Scientist: What is the target, and how does the starting design sit on it?

The target, an HTH merR-type domain-containing protein from a Planctomycetota bacterium: MRSDAMREERLTFAELTKLSGLKETLLRRYVMLGLIEPLGKGRGRRLLFDRRAVRRAKLIYMLNKSGYTLEEIRRIFIDSRRRPVEPREGGVE

The starting design, an 88-residue minibinder: NAERERLRRVYKVFRRVYKRYERYIKADPDLRGALRRYRMRMKLAGILLGDDDPDSADEINHEAQVVLTLAKKDLRIMVRAVKKLLAQ

Here is the predicted structure of the unmutated complex.
């Protein structure tokens, strides 16, 4: 039982909920929408996450709270891979 | 990392443009929402760009790209509004 890696690198969904401080229903929505991707399944069919998922969940929450829907956030993550922001003043003036 | 350096240059450009119009932006109550969003996103971007974890570098860069893209939208709103006012 103590040989699992959850104490160091890998998190269960319950641990992700606790560490992010977000409601379980909201985090499930992030996972279902593909905004947070699990590492895969651990033993016993539990989804596992790394510590980067905690940072990602907090980021998504703050963007959502600032006025973007989760669908808009999802699209922005996709679109930003194709259209990187450029270091030019002309884009903002 | 070349991508990180590019994103840092974007961050610096946005700060330079903001500083140019800062007093007008802060004085306009109609821009308060855009300013609050812009400030929050630039704060997040700064935190991300300062995170040197090599195992997460690509993910951090992508997250910073997203946050800076959103900051750009609000900066444009504010700058365009101020420029219109100054042209009157």
């Amino acid at each position: 039982m103590r040989s699992d890696a959850m104490r160091e690198e890998r998190l269960t969904f319950a641990e992700l909920t606790k560490l992010s401080g977000l409601k379980e229903t909201l985090l499930r929505r992030y996972v279902m929408l593909g905004l947070i991707e699990p590492l895969g399944k651990g033993r016993g069919r539990r989804l596992l996450f790394d510590r980067r998922a905690v940072r990602r969940a907090k980021l998504i929450y703050m963007l959502n709270k600032s006025g973007y829907t989760l669908e808009e956030i999802r699209r922005i993550f996709i679109d930003s891979r194709r259209r990187p922001v450029e270091p030019r003043e002309g884009g903002v003036e | 990392n070349a991508e990180r350096e590019r994103l840092r240059r974007v961050y610096k450009v946005f700060r330079r443009v903001y500083k140019r119009y800062e007093r007008y932006i802060k004085a306009d109550p109609d821009l308060r929402g855009a300013l609050r969003r812009y400030r929050m996103r630039m704060k997040l971007a700064g935190i991300l760009l300062g995170d040197d974890d090599p195992d997460s570098a690509d993910e951090i860069n992508h997250e910073a790209q997203v946050v800076l893209t959103l900051a750009k939208k609000d900066l444009r709103i504010m700058v365009r509004a101020v420029k219109k006012l100054l042209a009157q």

Colleague: All structures and binding effects here are predictions from computer-built interfaces, not measurements. The binder has three helices. Helix 1 follows the target's tail, Val85 to Glu93, and helix 2 lies by the target's Met62, Ser66 and Tyr68. Helix 3 runs from the target's Arg52, Arg55 and Arg56, across a hydrophobic patch around Phe77, to that same tail.

Scientist: What does R9N+R20E do?

Colleague: It is predicted to impair binding. In helix 1, Arg9 rests on the target's Pro87, and Arg20 forms salt bridges with the target's Glu89 and Glu93. The mutant cannot be placed reliably. A glutamate facing those acids would probably be repelled, though the asparagine may contribute.

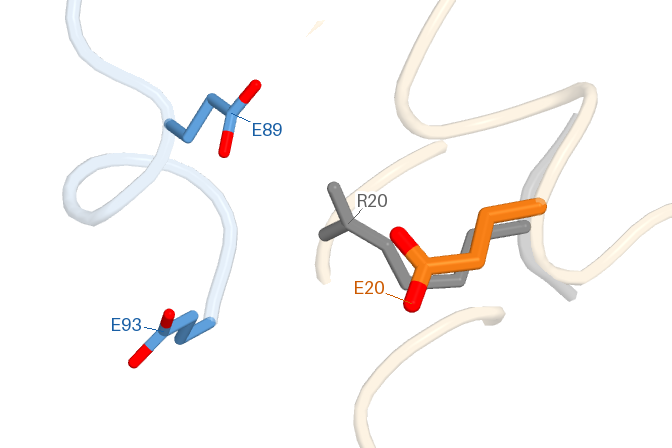
R20E near the target's Glu89 and Glu93, with the old side chain gray, the new one orange and target residues blue. In every panel, a dashed line is a polar contact in that particular model; only those that persist from model to model count as bonds in the text.

Scientist: And H62Y+K73R, in helix 3?

Colleague: The modelled interaction gets stronger. Tyr62 keeps the histidine's contacts with the target's Phe77 and Arg81, trades a hydrogen bond to Ser80 for one to Arg81, and reaches Arg56. A larger aromatic ring plausibly suits this pocket of phenylalanine and arginines. Arg73 settles against the target's Ile76, which the lysine only grazed, and the binder's Thr69 gains a hydrogen bond to the target's Ser80. Credit is unresolved, and both changes enter the baseline.

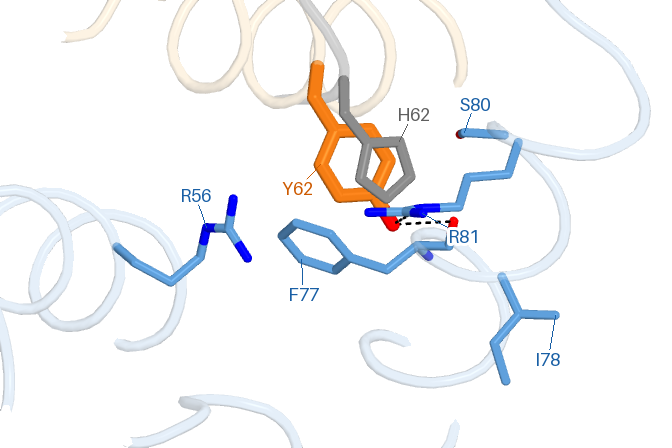
H62Y among the target's Arg56, Phe77, Ser80 and Arg81.

Scientist: How does E63L+Q65S compare with that baseline?

Colleague: It is predicted to be strongly deleterious. The binder's Glu63 pairs with the target's Arg56 and touches Leu59, while Gln65 lies against the target's Ser80 and Pro84. No dependable arrangement emerges for the mutant. Leucine cannot balance an arginine's charge and serine has little reach, so either could be responsible.

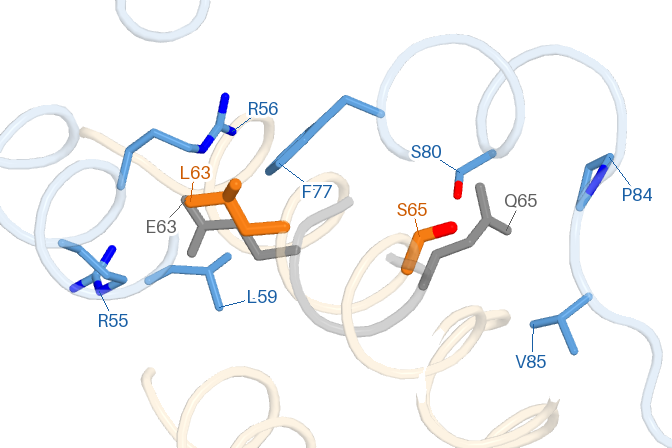
E63L+Q65S laid onto the baseline's pose, near the target's Arg56, Leu59, Ser80 and Pro84.

Scientist: What about E3R+Q65D?

Colleague: That is predicted to be neutral. The binder's position 3 makes no lasting contact with either side chain. Asp65 stays against the target's Pro84, and its hydrogen bond goes to the backbone of Val85 instead of Ser80. A shorter polar group apparently serves here. The baseline stands.

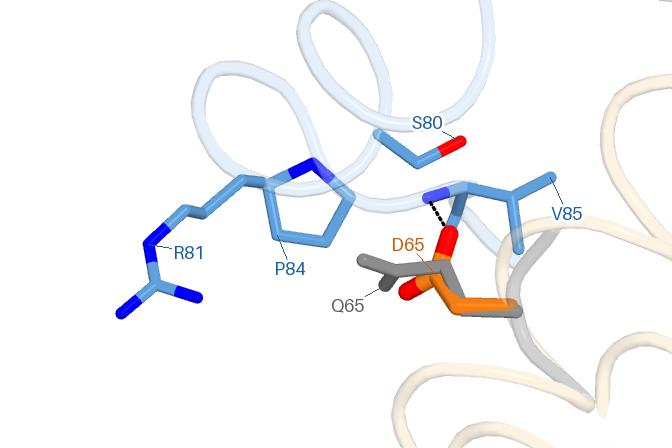
Q65D beside the target's Ser80, Pro84 and Val85.

Scientist: What happens with E63Y+R80F?

Colleague: The modelled interaction gets much weaker, and the mutant's position is uncertain. The binder's Arg80 only brushes the target's Glu93, whereas Glu63 has its salt bridge to the target's Arg56. Replacing that acid with a bulky, uncharged ring seems the likelier cause.

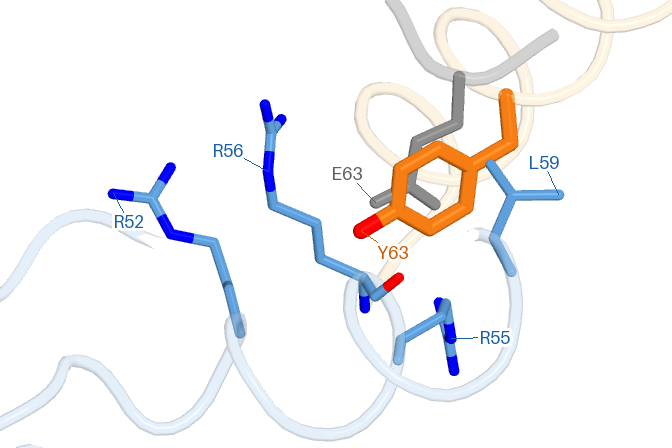
E63Y near the target's Arg55, Arg56 and Leu59.

Scientist: Suppose we take F14L+K72L.

Colleague: The pair is predicted to destabilize the complex. The binder's Phe14 covers the target's Val85 and Val92, and its Lys72 lies along the target's Gly91 and Val92. There is no trustworthy structure to inspect, but leucines may cradle the tail less well than a broad ring and a long chain.

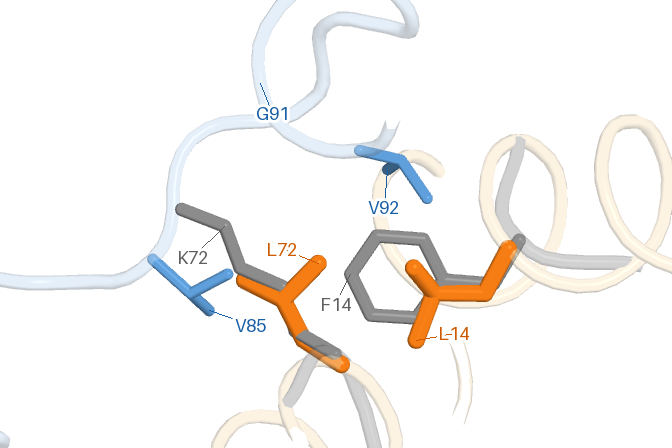
K72L and F14L around the target's Val85, Gly91 and Val92.

Scientist: And R9E+R76Q?

Colleague: By the score, it is level with the baseline, which stays. The binder's Glu9 rests on the target's Pro87, so that position seems not to need a positive charge. Gln76 preserves the arginine's hydrogen bond to the backbone of the target's Gly91 and its contact with Val92. An uncharged donor appears sufficient.

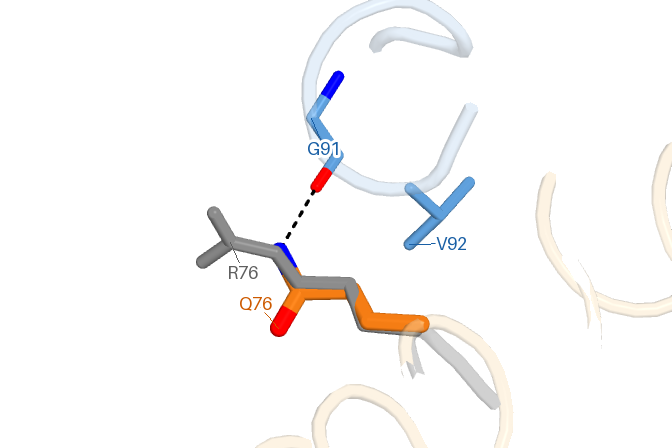
R76Q next to the target's Gly91 and Val92.

Scientist: Where does R6F+K72E land?

Colleague: It is far inferior by the score. The binder's Arg6 donates a hydrogen bond to the backbone of the target's Val85, which a phenylalanine side chain cannot do. The change at Lys72 puts a negative charge near the target's acidic tail. Both are plausible costs, but the mutant's geometry is unresolved.

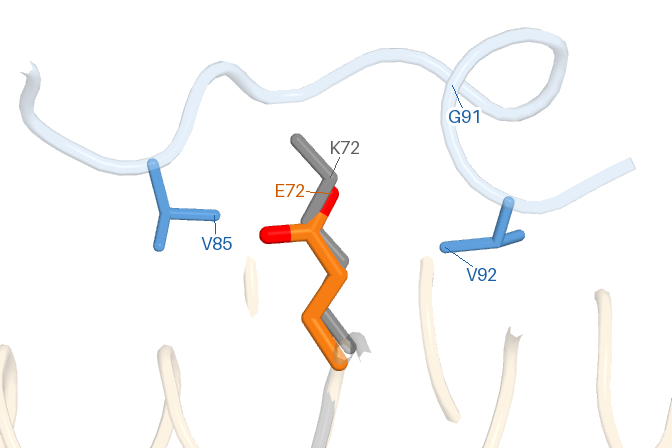
K72E near the target's Val85, Gly91 and Val92.

Scientist: What is the prediction for R6L+E63W?

Colleague: It is predicted to impair binding severely, with no convincing fit. Leucine gives up the hydrogen bond to the target's Val85, and tryptophan gives up the salt bridge to the target's Arg56. Extra hydrophobic surface apparently cannot substitute for these polar partnerships.

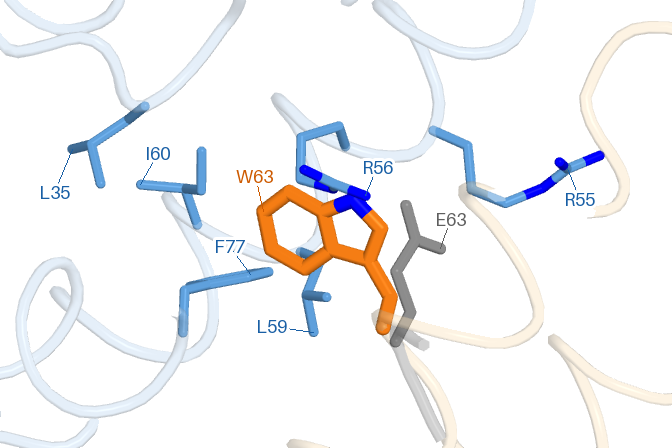
E63W laid onto the baseline's pose, near the target's Arg55, Arg56, Leu59 and Phe77.

Scientist: How about S56P+R76M?

Colleague: This one is predicted to be deleterious. The binder's Ser56, in the loop before helix 3, touches the target's Arg52 and hydrogen-bonds to Arg55. Proline would remove the hydroxyl and stiffen the loop. Methionine, unlike glutamine, cannot keep Arg76's bond to the target's Gly91. With the mutant's placement uncertain, these remain inferences.

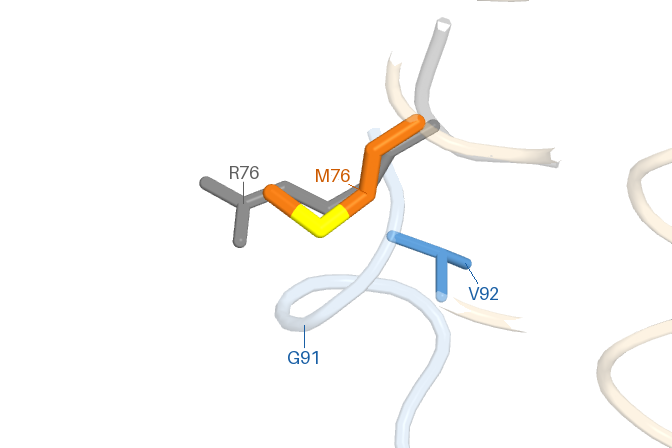
R76M beside the target's Gly91 and Val92.

Scientist: What comes of Y21R+S56G?

Colleague: The modelled interaction is about unchanged, so the baseline holds. Arg21 forms a salt bridge with the target's Glu93, which the tyrosine hardly reached, but the binder's Arg20 loses its own bridge to that acid. The arginines may simply trade places. Gly56 lets go of the target's Arg52 and Arg55, suggesting that the serine's contacts are dispensable.

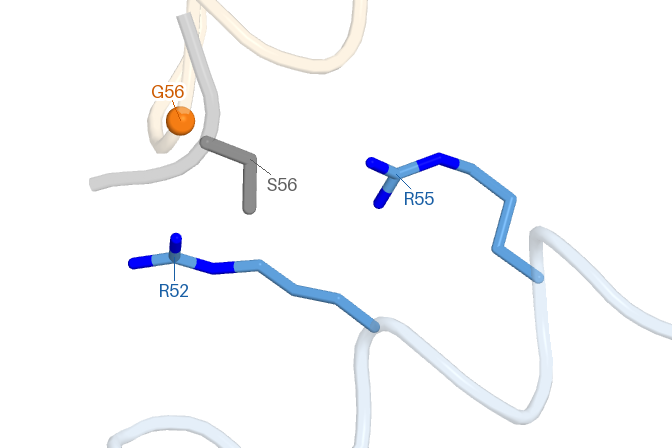
S56G near the target's Arg52 and Arg55.

Scientist: And T69F+D74Y?

Colleague: They are predicted to destabilize the complex greatly. In helix 3, Thr69 hydrogen-bonds to the target's Ser80, and Asp74 sits at the edge of the target's Tyr68. The mutant finds no reliable orientation. Large rings in place of small polar groups might crowd this face of the helix.

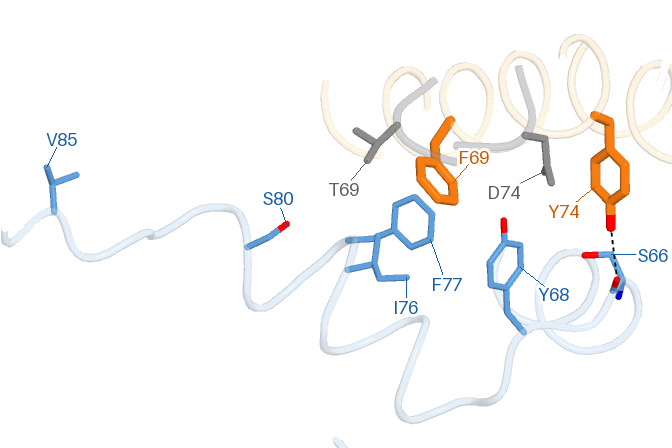
T69F+D74Y among the target's Tyr68, Ile76, Phe77 and Ser80.

Scientist: What does R37S+V79A give?

Colleague: The predicted effect is neutral, and neither change is kept. The binder's Arg37 only skims the target's Ser66, and serine makes no persistent contact. Ala79 largely withdraws from the target's Glu93. The binder's Lys83 also loses its salt bridge there, while its Tyr21 moves in. The tail's tip seems able to change partners.

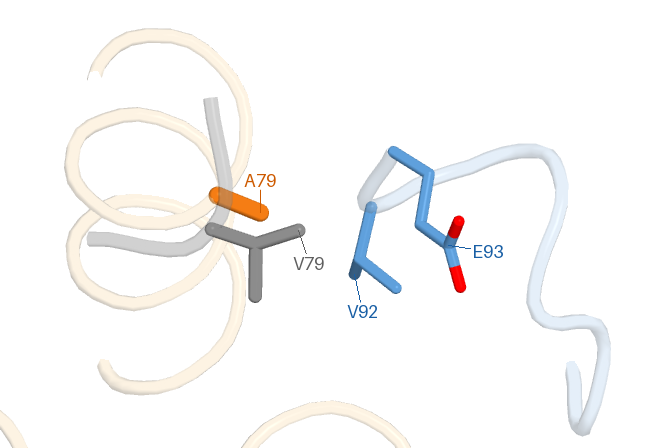
V79A by the target's Val92 and Glu93.

Scientist: How does R6I+F14N fare?

Colleague: The modelled interaction becomes far weaker, without a credible arrangement. Both helix 1 positions hold the target's Val85, Arg6 through its backbone and Phe14 through hydrophobic contact. Isoleucine offers no side-chain donor and asparagine little nonpolar surface, so the tail probably loses both kinds of support.

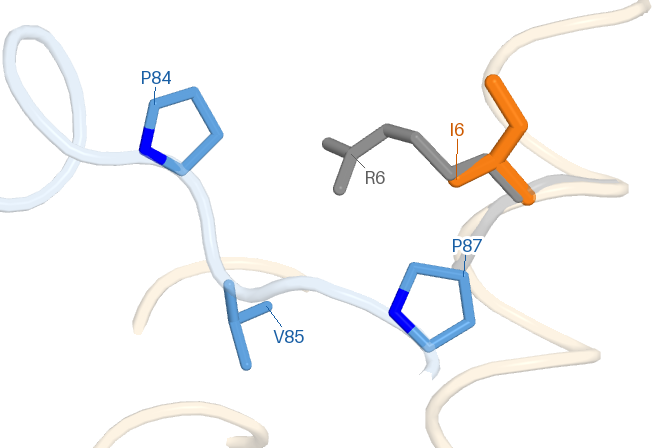
R6I laid onto the baseline's pose, near the target's Pro84, Val85 and Pro87.

Scientist: What about Y21M+Y62K?

Colleague: It is inferior by the score. The binder's Tyr21 makes only glancing contact, but Tyr62 nestles among the target's Arg56, Phe77 and Arg81. Lysine would remove the ring and bring positive charge between arginines. That seems the likelier explanation, although the mutant's binding mode is unclear.

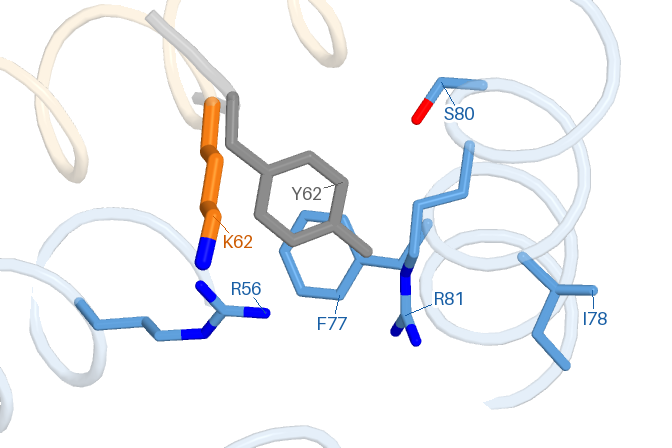
Y62K among the target's Arg56, Phe77 and Arg81.

Scientist: And L7A+V66I?

Colleague: That is predicted to be highly deleterious. The binder's Leu7 scarcely meets the target's Val85, and its Val66 sits against the target's Phe77. No firm placement results, and the contacts do not explain so large a loss. Isoleucine might overfill a snug site, or alanine might loosen the binder's own fold.

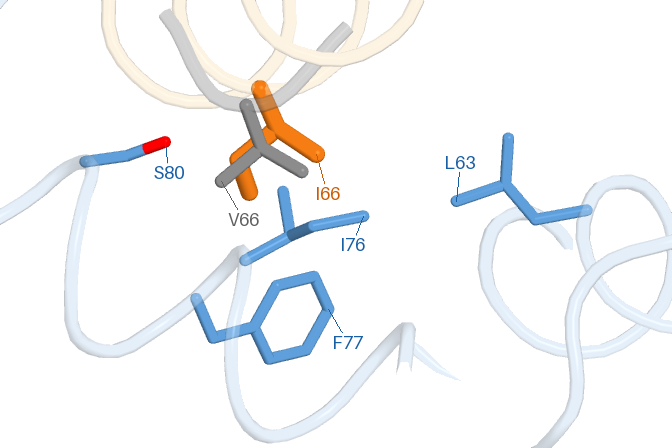
V66I near the target's Leu63, Ile76 and Phe77.

Scientist: What happens with K19R+R41A?

Colleague: It is predicted to improve binding greatly. The binder's position 19 has no stable contact before or after. In helix 2, Arg41 hydrogen-bonds to the target's Ser66 and leans on Tyr68, whereas alanine just grazes Leu63 and Tyr68. However, the binder's Arg36 now bonds to the backbone of the target's Ser66, and its Arg37 lies against the target's Gly67 and Tyr68. The binder's Ser56 and Thr69 give up their links to the target's Arg52 and Ser80. Removing a long side chain may let helix 2 settle closer, though neither change is isolated. Both join the baseline.

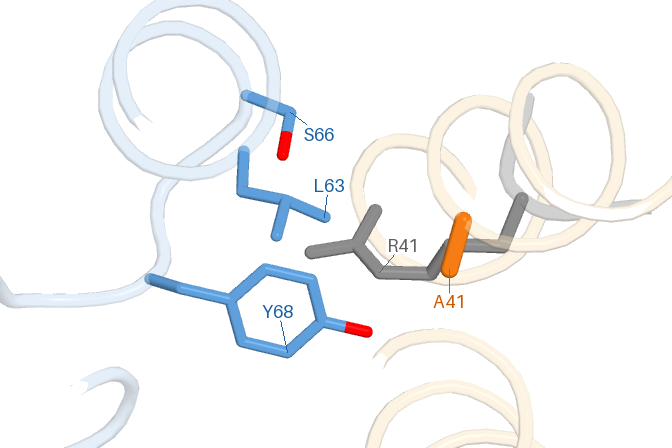
R41A beside the target's Leu63, Ser66 and Tyr68.

Scientist: Which design is best overall?

Colleague: The one carrying K19R+R41A+H62Y+K73R. It is far superior to the start by the score, and its interface is predicted with confidence.

Its sequence is: NAERERLRRVYKVFRRVYRRYERYIKADPDLRGALRRYRMAMKLAGILLGDDDPDSADEINYEAQVVLTLAKRDLRIMVRAVKKLLAQ

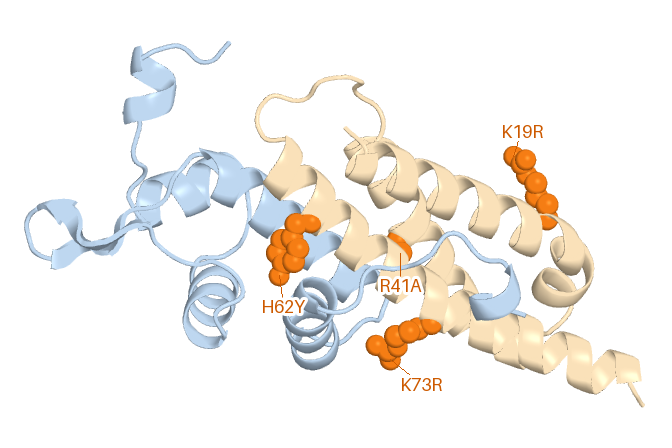
The final complex, target pale blue and binder pale orange, with side chains that differ from the start as orange spheres.

Scientist: So what does this target want from a binder?

Colleague: The predictions favor matching each region's chemistry, with the caution that every change comes paired with another. The target's Arg52, Arg55 and Arg56 are met by acids at binder positions 59 and 63, with an aromatic tyrosine at 62 beside the target's Phe77 and Arg81. The target's hydrophobic patch, including Leu59, Leu63, Ile76 and Phe77, takes aliphatic residues: the binder's Leu44, Val66, Val67 and Leu70. A small residue at binder position 41 is favored, with the binder's Arg36 and Arg37 engaging the target's Ser66 to Tyr68. In the final model, the binder's Arg73 also pairs with the target's Glu72.

Along the target's tail, the predictions favor hydrogen-bond donors at binder positions 6 and 76, nonpolar cover from Val10, Val13, Phe14 and Val17, and positive side chains at 16, 20 and 72. Binder positions 3, 9, 65 and 79 tolerate some variation.

On the binder, they argue against hydrophobic replacements for Arg6 or Glu63, acids at 20 or 72, lysine at 62, a smaller residue at 14, proline at 56, and added bulk at 66, 69 and 74.